# Shaping a minibinder for a Corynebacterium TetR/AcrR regulator

A helical surface that mixes oily and charged side chains poses a chemical problem: a binder must shield the oily groups from water without burying charges unpaired. Here that surface belongs to a TetR/AcrR family transcriptional regulator from Corynebacterium, and the binder has 69 residues. All structures and outcomes below come from computation, not measurement.

Target sequence: MNARELHREQTMTAIVEAAEELLRVGGPEALTAGAVAKQVGLARNSLYRYVDSMDDLRGRVVMRYLPGAVASIQGAVDKAASPDDALRAYIAENLQIAATENHACMMQLAEGVPGEASAQIAEVHQQLIDAIGRLLVPYQVSDPALAGELIQGVLVAGFGALERGRSLEAVTDYCVAAALGIVRA

Starting binder: MSIFYTFRLTKAEATKRYNNAKQAYLEEVAEINKEYGPDSPEAKKAKKEEKEDFKRMLAAILSALPEND

Folding the sequences together gives this model.
């Protein structure tokens, strides 16, 4: 890698890091072209030499975030000593992440992201769907696709309950019990 | 659908986000005018880009309202 390529990569990293900081402090609305450029010491027009649009930048921020969230879930599952503990860890970690303000902010950005970044986000989603499938193998359920769909449905209901202000502990306990019931049917 | 959450806004939350987005847009226009002068070609181009970004942000807020889907 030559010096020009290294400088471009370092500048791109600084732009994405500035965007992350602006989002953390002021939410999605604080992420403006002018604010990012000011924080990294670029003229506003120079920003667009590095990103195609503010939507491109938002997508880059989401794609920098998502692998860490996925790794956190996979890490919790990998520490489990039994299939029941793995399923419990999967459910609990998903709900715990969903309860954070940072995650809600990132998911709002993801909803509006177009094109290629949307496809990359869908790939990350597929990784977690595949993880559900692996969690089901030890149970030898008669219809793994249906069981996985129902477990995902339990999680979605749990996310909604958290949004309505229900206790993380209570929602987790009910969702785990429901998921265990599905895999033992 | 998102792997973690399908994000939805209440009408009150959408109003708050709209007001915040509008304030950020107006502040950005003021900075553009200060930096380039309000009638310069640079200011006109930058303000057009900011208006289009604001419109996309508003569309995203509206799409997150459950009653209009």
């Amino acid at each position: 890698m030559n010096a020009r390529e290294l400088h471009r990569e370092q500048t791109m990293t600084a732009i994405v890091e500035a965007a992350e900081e602006l989002l953390r402090v002021g939410g999605p609305e604080a992420l403006t072209a002018g604010a990012v450029a000011k924080q990294v010491g670029l003229a506003r027009n120079s920003l667009y030499r590095y990103v195609d649009s503010m939507d491109d930048l938002r997508g880059r921020v989401v794609m920098r975030y998502l692998p860490g969230a996925v790794a956190s879930i996979q890490g919790a599952v990998d520490k489990a000593a039994s299939p029941d503990d793995a399923l419990r860890a999967y459910i609990a970690e998903n709900l715990q992440i969903a309860a954070t303000e940072n995650h809600a902010c990132m998911m709002q950005l993801a909803e509006g992201v177009p094109g290629e970044a949307s496809a990359q986000i869908a790939e990350v989603h597929q990784q977690l769907i595949d993880a559900i499938g692996r969690l089901l193998v030890p149970y030898q359920v008669s219809d793994p696709a249906l069981a996985g769909e129902l477990i995902q449905g339990v999680l979605v209901a749990g996310f909604g309950a958290l949004e309505r202000g229900r206790s993380l502990e209570a929602v987790t306990d009910y969702c785990v019990a429901a998921a265990l019931g599905i895999v033992r049917a | 659908m998102s792997i973690f959450y399908t994000f939805r806004l209440t009408k009150a939350e959408a109003t708050k986000r709209y007001n915040n987005a509008k304030q950020a847009y107006l502040e950005e226009v003021a900075e553009i005018n200060k930096e380039y002068g309000p009638d310069s070609p640079e200011a006109k181009k930058a303000k057009k880009e900011e208006k289009e970004d604001f419109k996309r942000m508003l569309a995203a807020i509206l799409s997150a309202l459950p009653e209009n889907d």

Each round edits the binder and is judged against the template, the best design so far. The first template has no reliably predicted placement on the target.

## The N-terminal loop and first helix

Problem: What does Phe7Gly, in the binder's loop, do in round 1?

Solution: Predicted affinity holds about level, so the template stays. Glycine removes the ring and hydrogen-bonds through its backbone to target Glu163, but there is no dependable earlier pose for comparison.

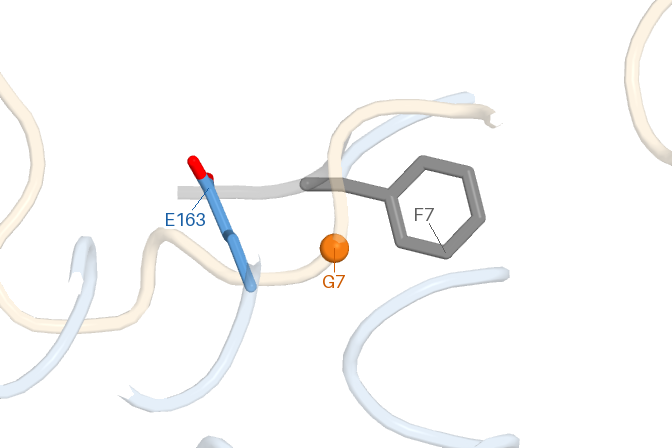
Phe7Gly near target Glu163, with the old binder laid onto the new pose; old side chains are gray, new ones orange and target residues blue. Only one of the repeated predictions is pictured each time, with dashes for its possible hydrogen bonds; only those that persist from model to model count as bonds in the text.

Problem: How do Asn20Lys and Ala21Leu, in the first helix, fare in round 2?

Solution: Predicted affinity rises, and this becomes the template. The binder now has a defined pose, with both new side chains against target Glu29. Their greater reach may help, though their effects cannot be separated.

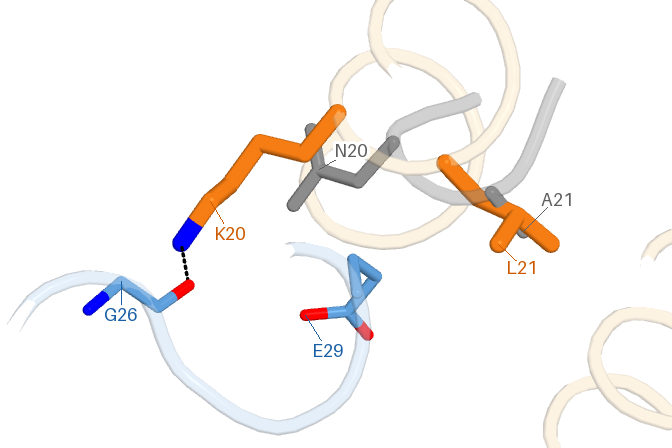
Asn20Lys and Ala21Leu with target Gly26 and Glu29.

Problem: Round 3 combines Ile3Glu and Thr6Ala in the loop with Glu28Ser in the first helix. What follows?

Solution: Predicted affinity falls and the pose becomes uncertain, so the edits are dropped. Binder Thr6 has no lasting contact to lose, but Ile3 rests against target Leu66 and Leu128, oily surroundings that probably disfavor a charge. Binder Glu28 hydrogen-bonds to target Thr32 and the Gly34 backbone and forms a salt bridge with Arg44, which serine cannot replicate.

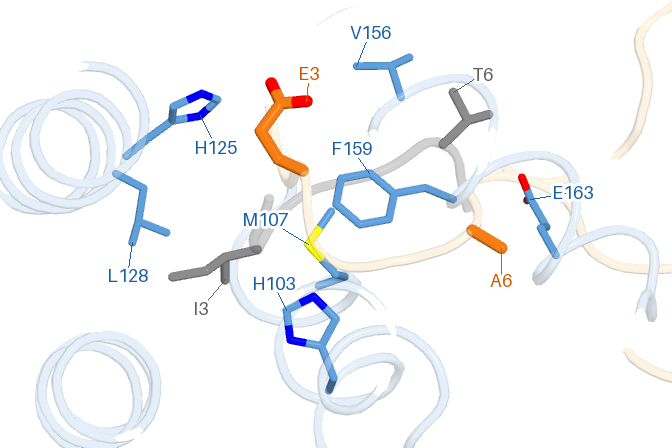
Ile3Glu and Thr6Ala laid onto the template's pose, near target His103, Met107 and Leu128.

Problem: What about Ile3Phe alone, in round 4?

Solution: Predicted affinity hardly moves, and the template stands. The ring leaves the target's leucines and only brushes Gln152, while binder Phe7 gains contact with target Glu163, perhaps compensating.

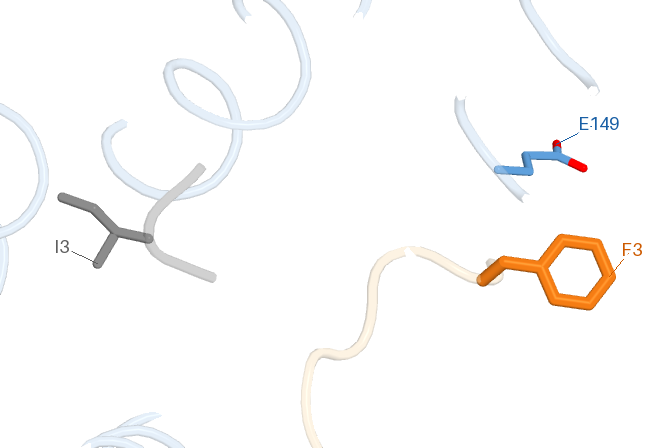
Ile3Phe near target Glu149, with the old binder laid onto the new pose.

## Charged patches and the loop

Problem: Round 5 tries Lys20Asn, Leu21Ala and, in the second helix, Arg56Ser. What changes?

Solution: Predicted affinity is much the same, so the template is kept. Binder Asn20 still meets target Glu29, while Ala21 grazes it. Ser56 replaces a salt bridge to target Asp55 with a hydrogen bond and removes a positive charge near target Arg58. That relief might offset undoing round 2, but other contacts shift too.

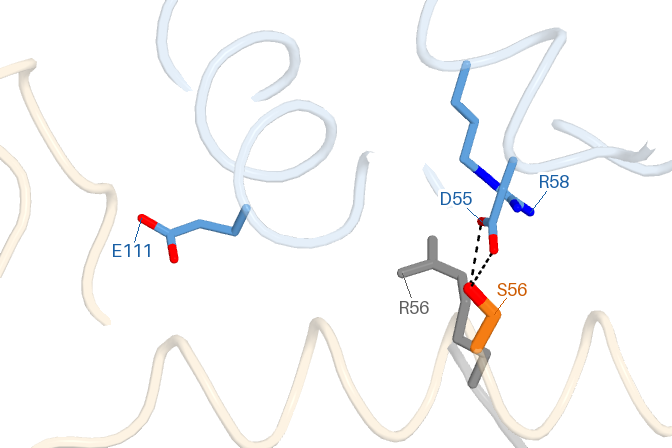
Arg56Ser with target Asp55, Arg58 and Glu111.

Problem: What comes of Arg17Asn and Leu21Gln, both in the first helix, in round 6?

Solution: Predicted affinity falls sharply, no reliable pose remains, and the pair is discarded. In the template, binder Arg17 forms a salt bridge with target Glu29 and a hydrogen bond with Gln108, while Leu21 leans on that same glutamate. Short, neutral asparagine probably cannot serve both partners.

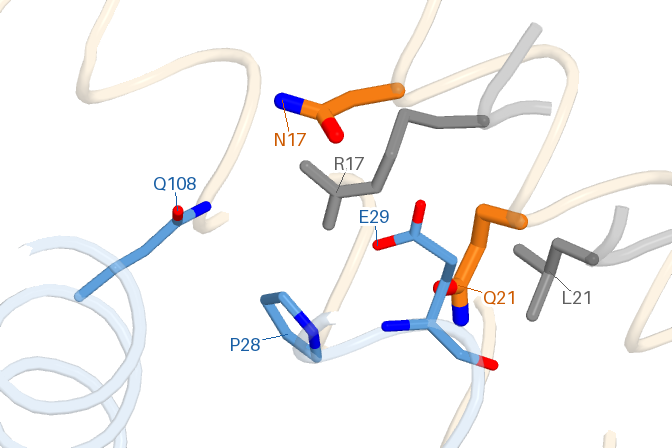
Arg17Asn and Leu21Gln with target Pro28, Glu29 and Gln108.

Problem: How does the binder respond to Met1Tyr and Glu28Phe in round 7?

Solution: A large fall in predicted affinity, with no dependable pose, leaves the template in place. Binder Met1 only skims target His125, Gln152 and Val156. Glu28 seems the costlier loss, since phenylalanine's ring cannot reproduce its hydrogen bonds or its pairing with target Arg44.

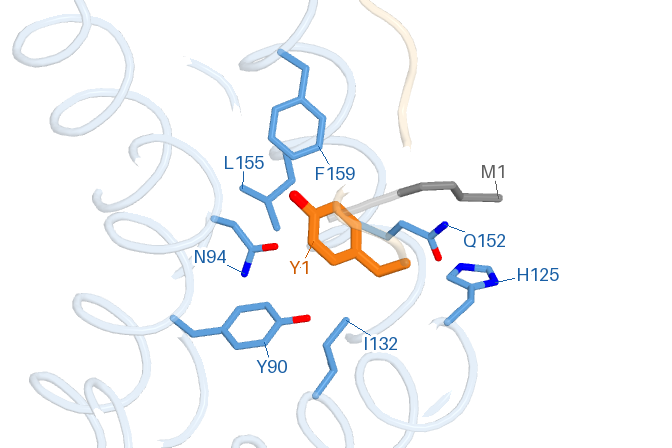
Met1Tyr near target His125, Gln152 and Leu155.

Problem: Round 8 brings Ile3Phe, Phe7Trp and, in the second helix, Glu50Lys. With what result?

Solution: Predicted affinity falls steeply and the placement is unresolved, so none is adopted. Binder Phe3 is tolerated alone, which points to the other edits. Tryptophan adds bulk where binder Phe7 meets target Gln108, and lysine reverses the charge that pairs Glu50 with target Arg44.

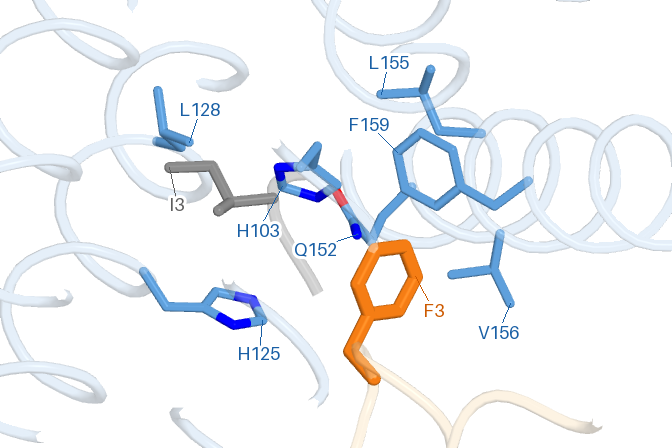
Ile3Phe laid onto the template's pose, near target His103, Leu128 and Phe159.

Problem: Where do Ile3Asn and Glu50Trp lead in round 9?

Solution: Predicted affinity again falls far, without a trustworthy pose, and the template remains. Asparagine is a polar replacement for a side chain nestled against target Leu66 and Leu128, and tryptophan cannot form a salt bridge with target Arg44. Either could be responsible.

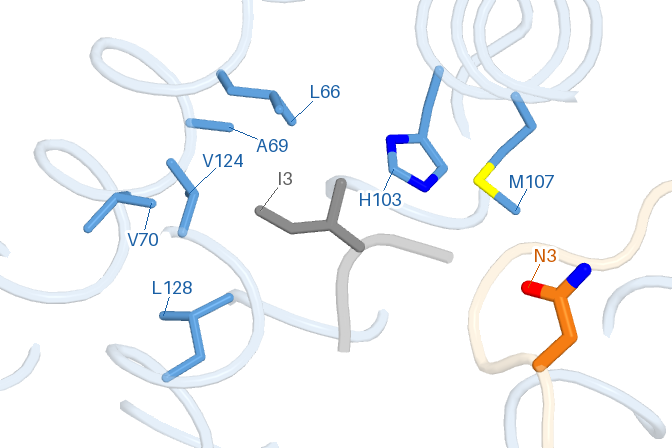
Ile3Asn laid onto the template's pose, near target Leu66, Val124 and Leu128.

Problem: What does Met1Arg do at the binder's tip in round 10?

Solution: Predicted affinity is essentially unchanged, as is the template. Arginine keeps none of methionine's faint contacts, suggesting they matter little. Elsewhere, binder Phe4 reaches target His125, while binder Arg17 loses its salt bridge to target Glu29, so that bridge alone appears dispensable.

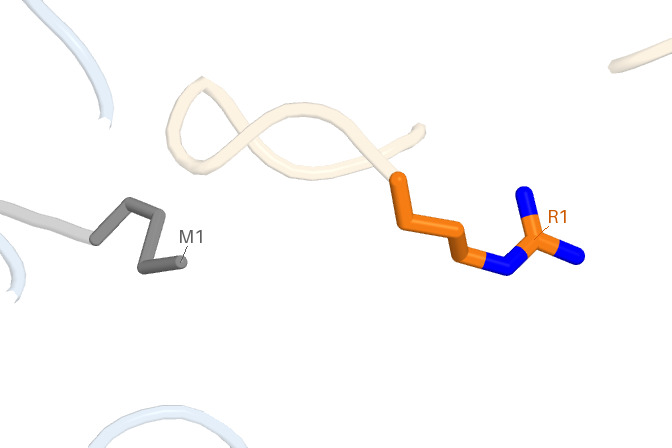
Met1Arg, with the old binder laid onto the new pose and no target residue close enough to draw.

Problem: And Arg8Asn with Arg17Gln, in round 11?

Solution: Predicted affinity falls heavily, the pose is in doubt, and both are set aside. Binder Arg8, in the loop, makes only glancing contact with target Glu163, whereas Arg17 engages Glu29 and Gln108. As in round 6, the combined reach and charge of Arg17 may be missed, though it is never edited alone.

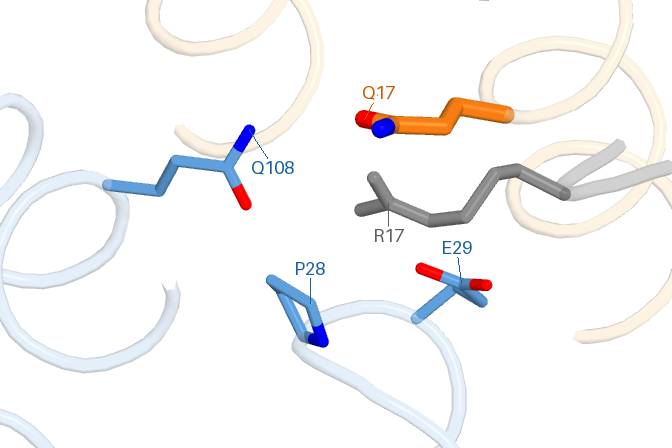
Arg17Gln with target Pro28, Glu29 and Gln108.

## The second helix and the loop

Problem: Round 12 pairs Leu9Ile in the loop with Ala60Met in the second helix. What happens?

Solution: Predicted affinity rises strongly, giving a new template. Neither old residue holds a lasting contact; now both lightly touch target Gln108, and Met60 also brushes Gly112. These contacts hardly explain so large a gain. The loop may sit better, since binder Ile3 gains target Ile73 and Asn94, and binder Phe4 gains target Val124.

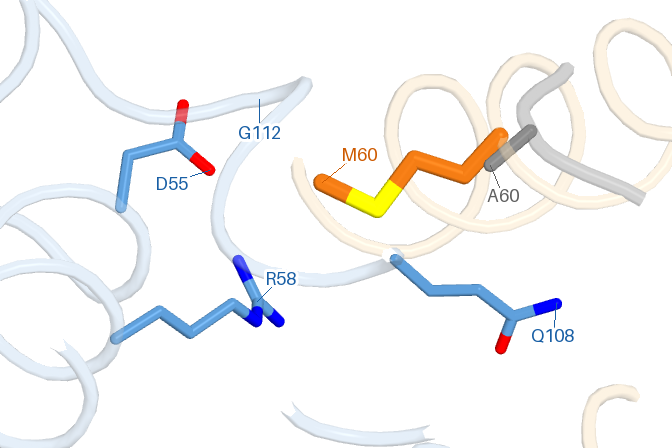
Ala60Met with target Asp55, Arg58, Gln108 and Gly112.

Problem: What is the effect of Glu49Phe, in the second helix, in round 13?

Solution: Predicted affinity rises, and the edit joins the template. A salt bridge with target Arg44 gives way to a ring lying against target Ala33, Tyr48, Ser53 and Met54, plausibly shielding them from water. Binder Glu35 now pairs with that arginine, perhaps covering the loss, and binder Tyr36 gains contacts with target Arg44 and Asn45.

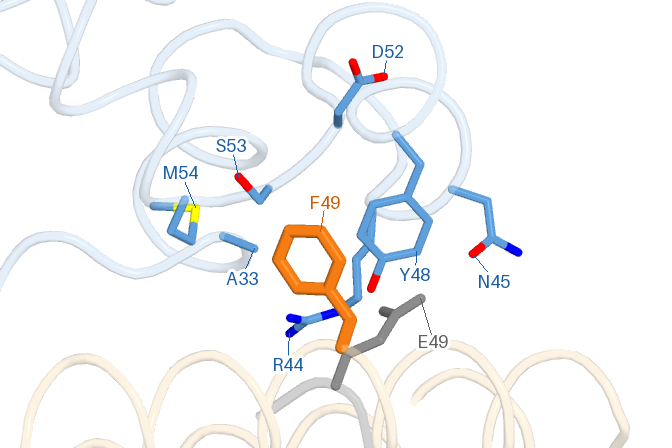
Glu49Phe with target Ala33, Arg44, Tyr48, Ser53 and Met54.

Problem: How does Ile3Phe fare alongside Arg8Lys in round 14?

Solution: Predicted affinity falls, so neither is retained. Binder Ile3 now sits among target Ile73, Asn94, Ile97, His103 and Leu128. Phenylalanine gains Ala69 but loses Ile97 and Asn94, including a backbone hydrogen bond to the latter. Binder Lys8 loses arginine's backbone hydrogen bond to target Glu163. The ring, tolerated in round 4, may fit this newer seating less well.

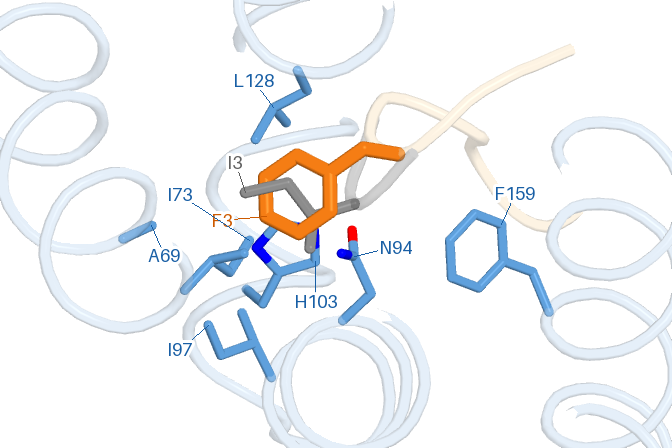
Ile3Phe with target Ile73, Asn94, Ile97, His103 and Leu128.

Problem: Round 15 changes both helices, with Ile32Gly and Glu50His. What results?

Solution: Predicted affinity falls a long way, and the template is unaltered. Both positions let go of target Arg44: glycine lacks isoleucine's packing surface, and histidine trades the salt bridge for a hydrogen bond to target Tyr48. Glycine may also destabilize the helix.

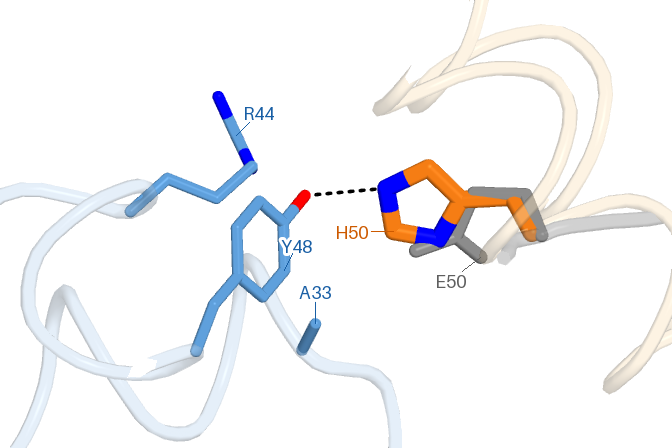
Glu50His with target Ala33, Arg44 and Tyr48.

Problem: What do Arg8Lys, Phe49Tyr and Arg56Ser yield in round 16?

Solution: Predicted affinity rises, and all three enter the template. Binder Lys8 keeps the backbone hydrogen bond to target Glu163, hinting that Phe3 is the trouble in round 14. Tyr49 retains only target Tyr48 from phenylalanine's contacts. Ser56 hydrogen-bonds to target Asp55, giving up arginine's salt bridge there and its bond to the Gly112 backbone. Binder Phe4 gains target Leu128, but the contacts do not single out a cause.

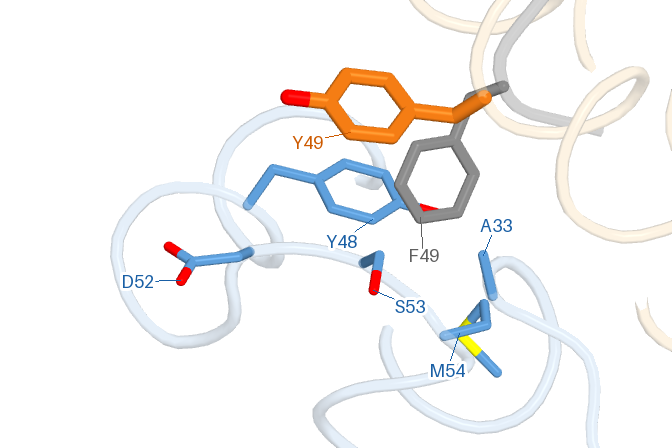
Phe49Tyr with target Ala33, Tyr48 and Met54.

## The whole interface

The round 16 design is the best overall, with a confidently modelled interface and predicted affinity far above the start.

Final binder: MSIFYTFKITKAEATKRYNKLKQAYLEEVAEINKEYGPDSPEAKKAKKYEKEDFKSMLAMILSALPEND

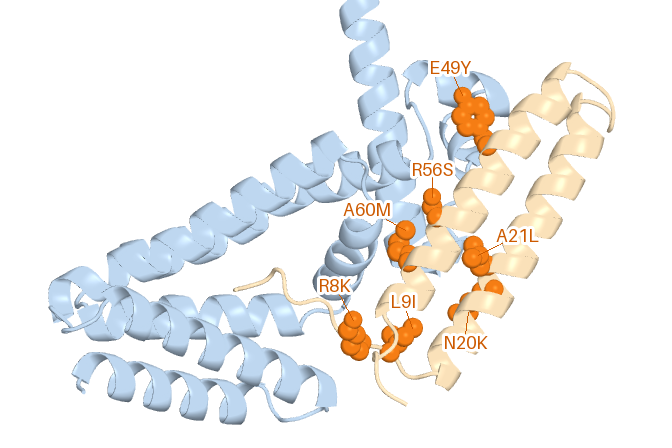
The final complex, target pale blue and binder pale orange, with side chains that differ from the start as orange spheres.

The predictions favor a binder loop with oily anchors: isoleucine at position 3, among target Ile73, Ile97 and Leu128, and Phe4, never edited, against target Leu66, Met107 and Val124. In the helices, they favor binder Arg17 beside target Glu29 and Gln108, and acidic Glu28 and Glu50, with Ile32, around target Arg44. Binder position 49 suits an aromatic ring against target Tyr48, the clearest gain from a single edit. Binder Ile9 and Met60 are favored as a pair.

The predictions discourage polar side chains at binder position 3, shortening Arg17, glycine at 32 and removing the acids at 28 or 50, although each warning rests on combined edits.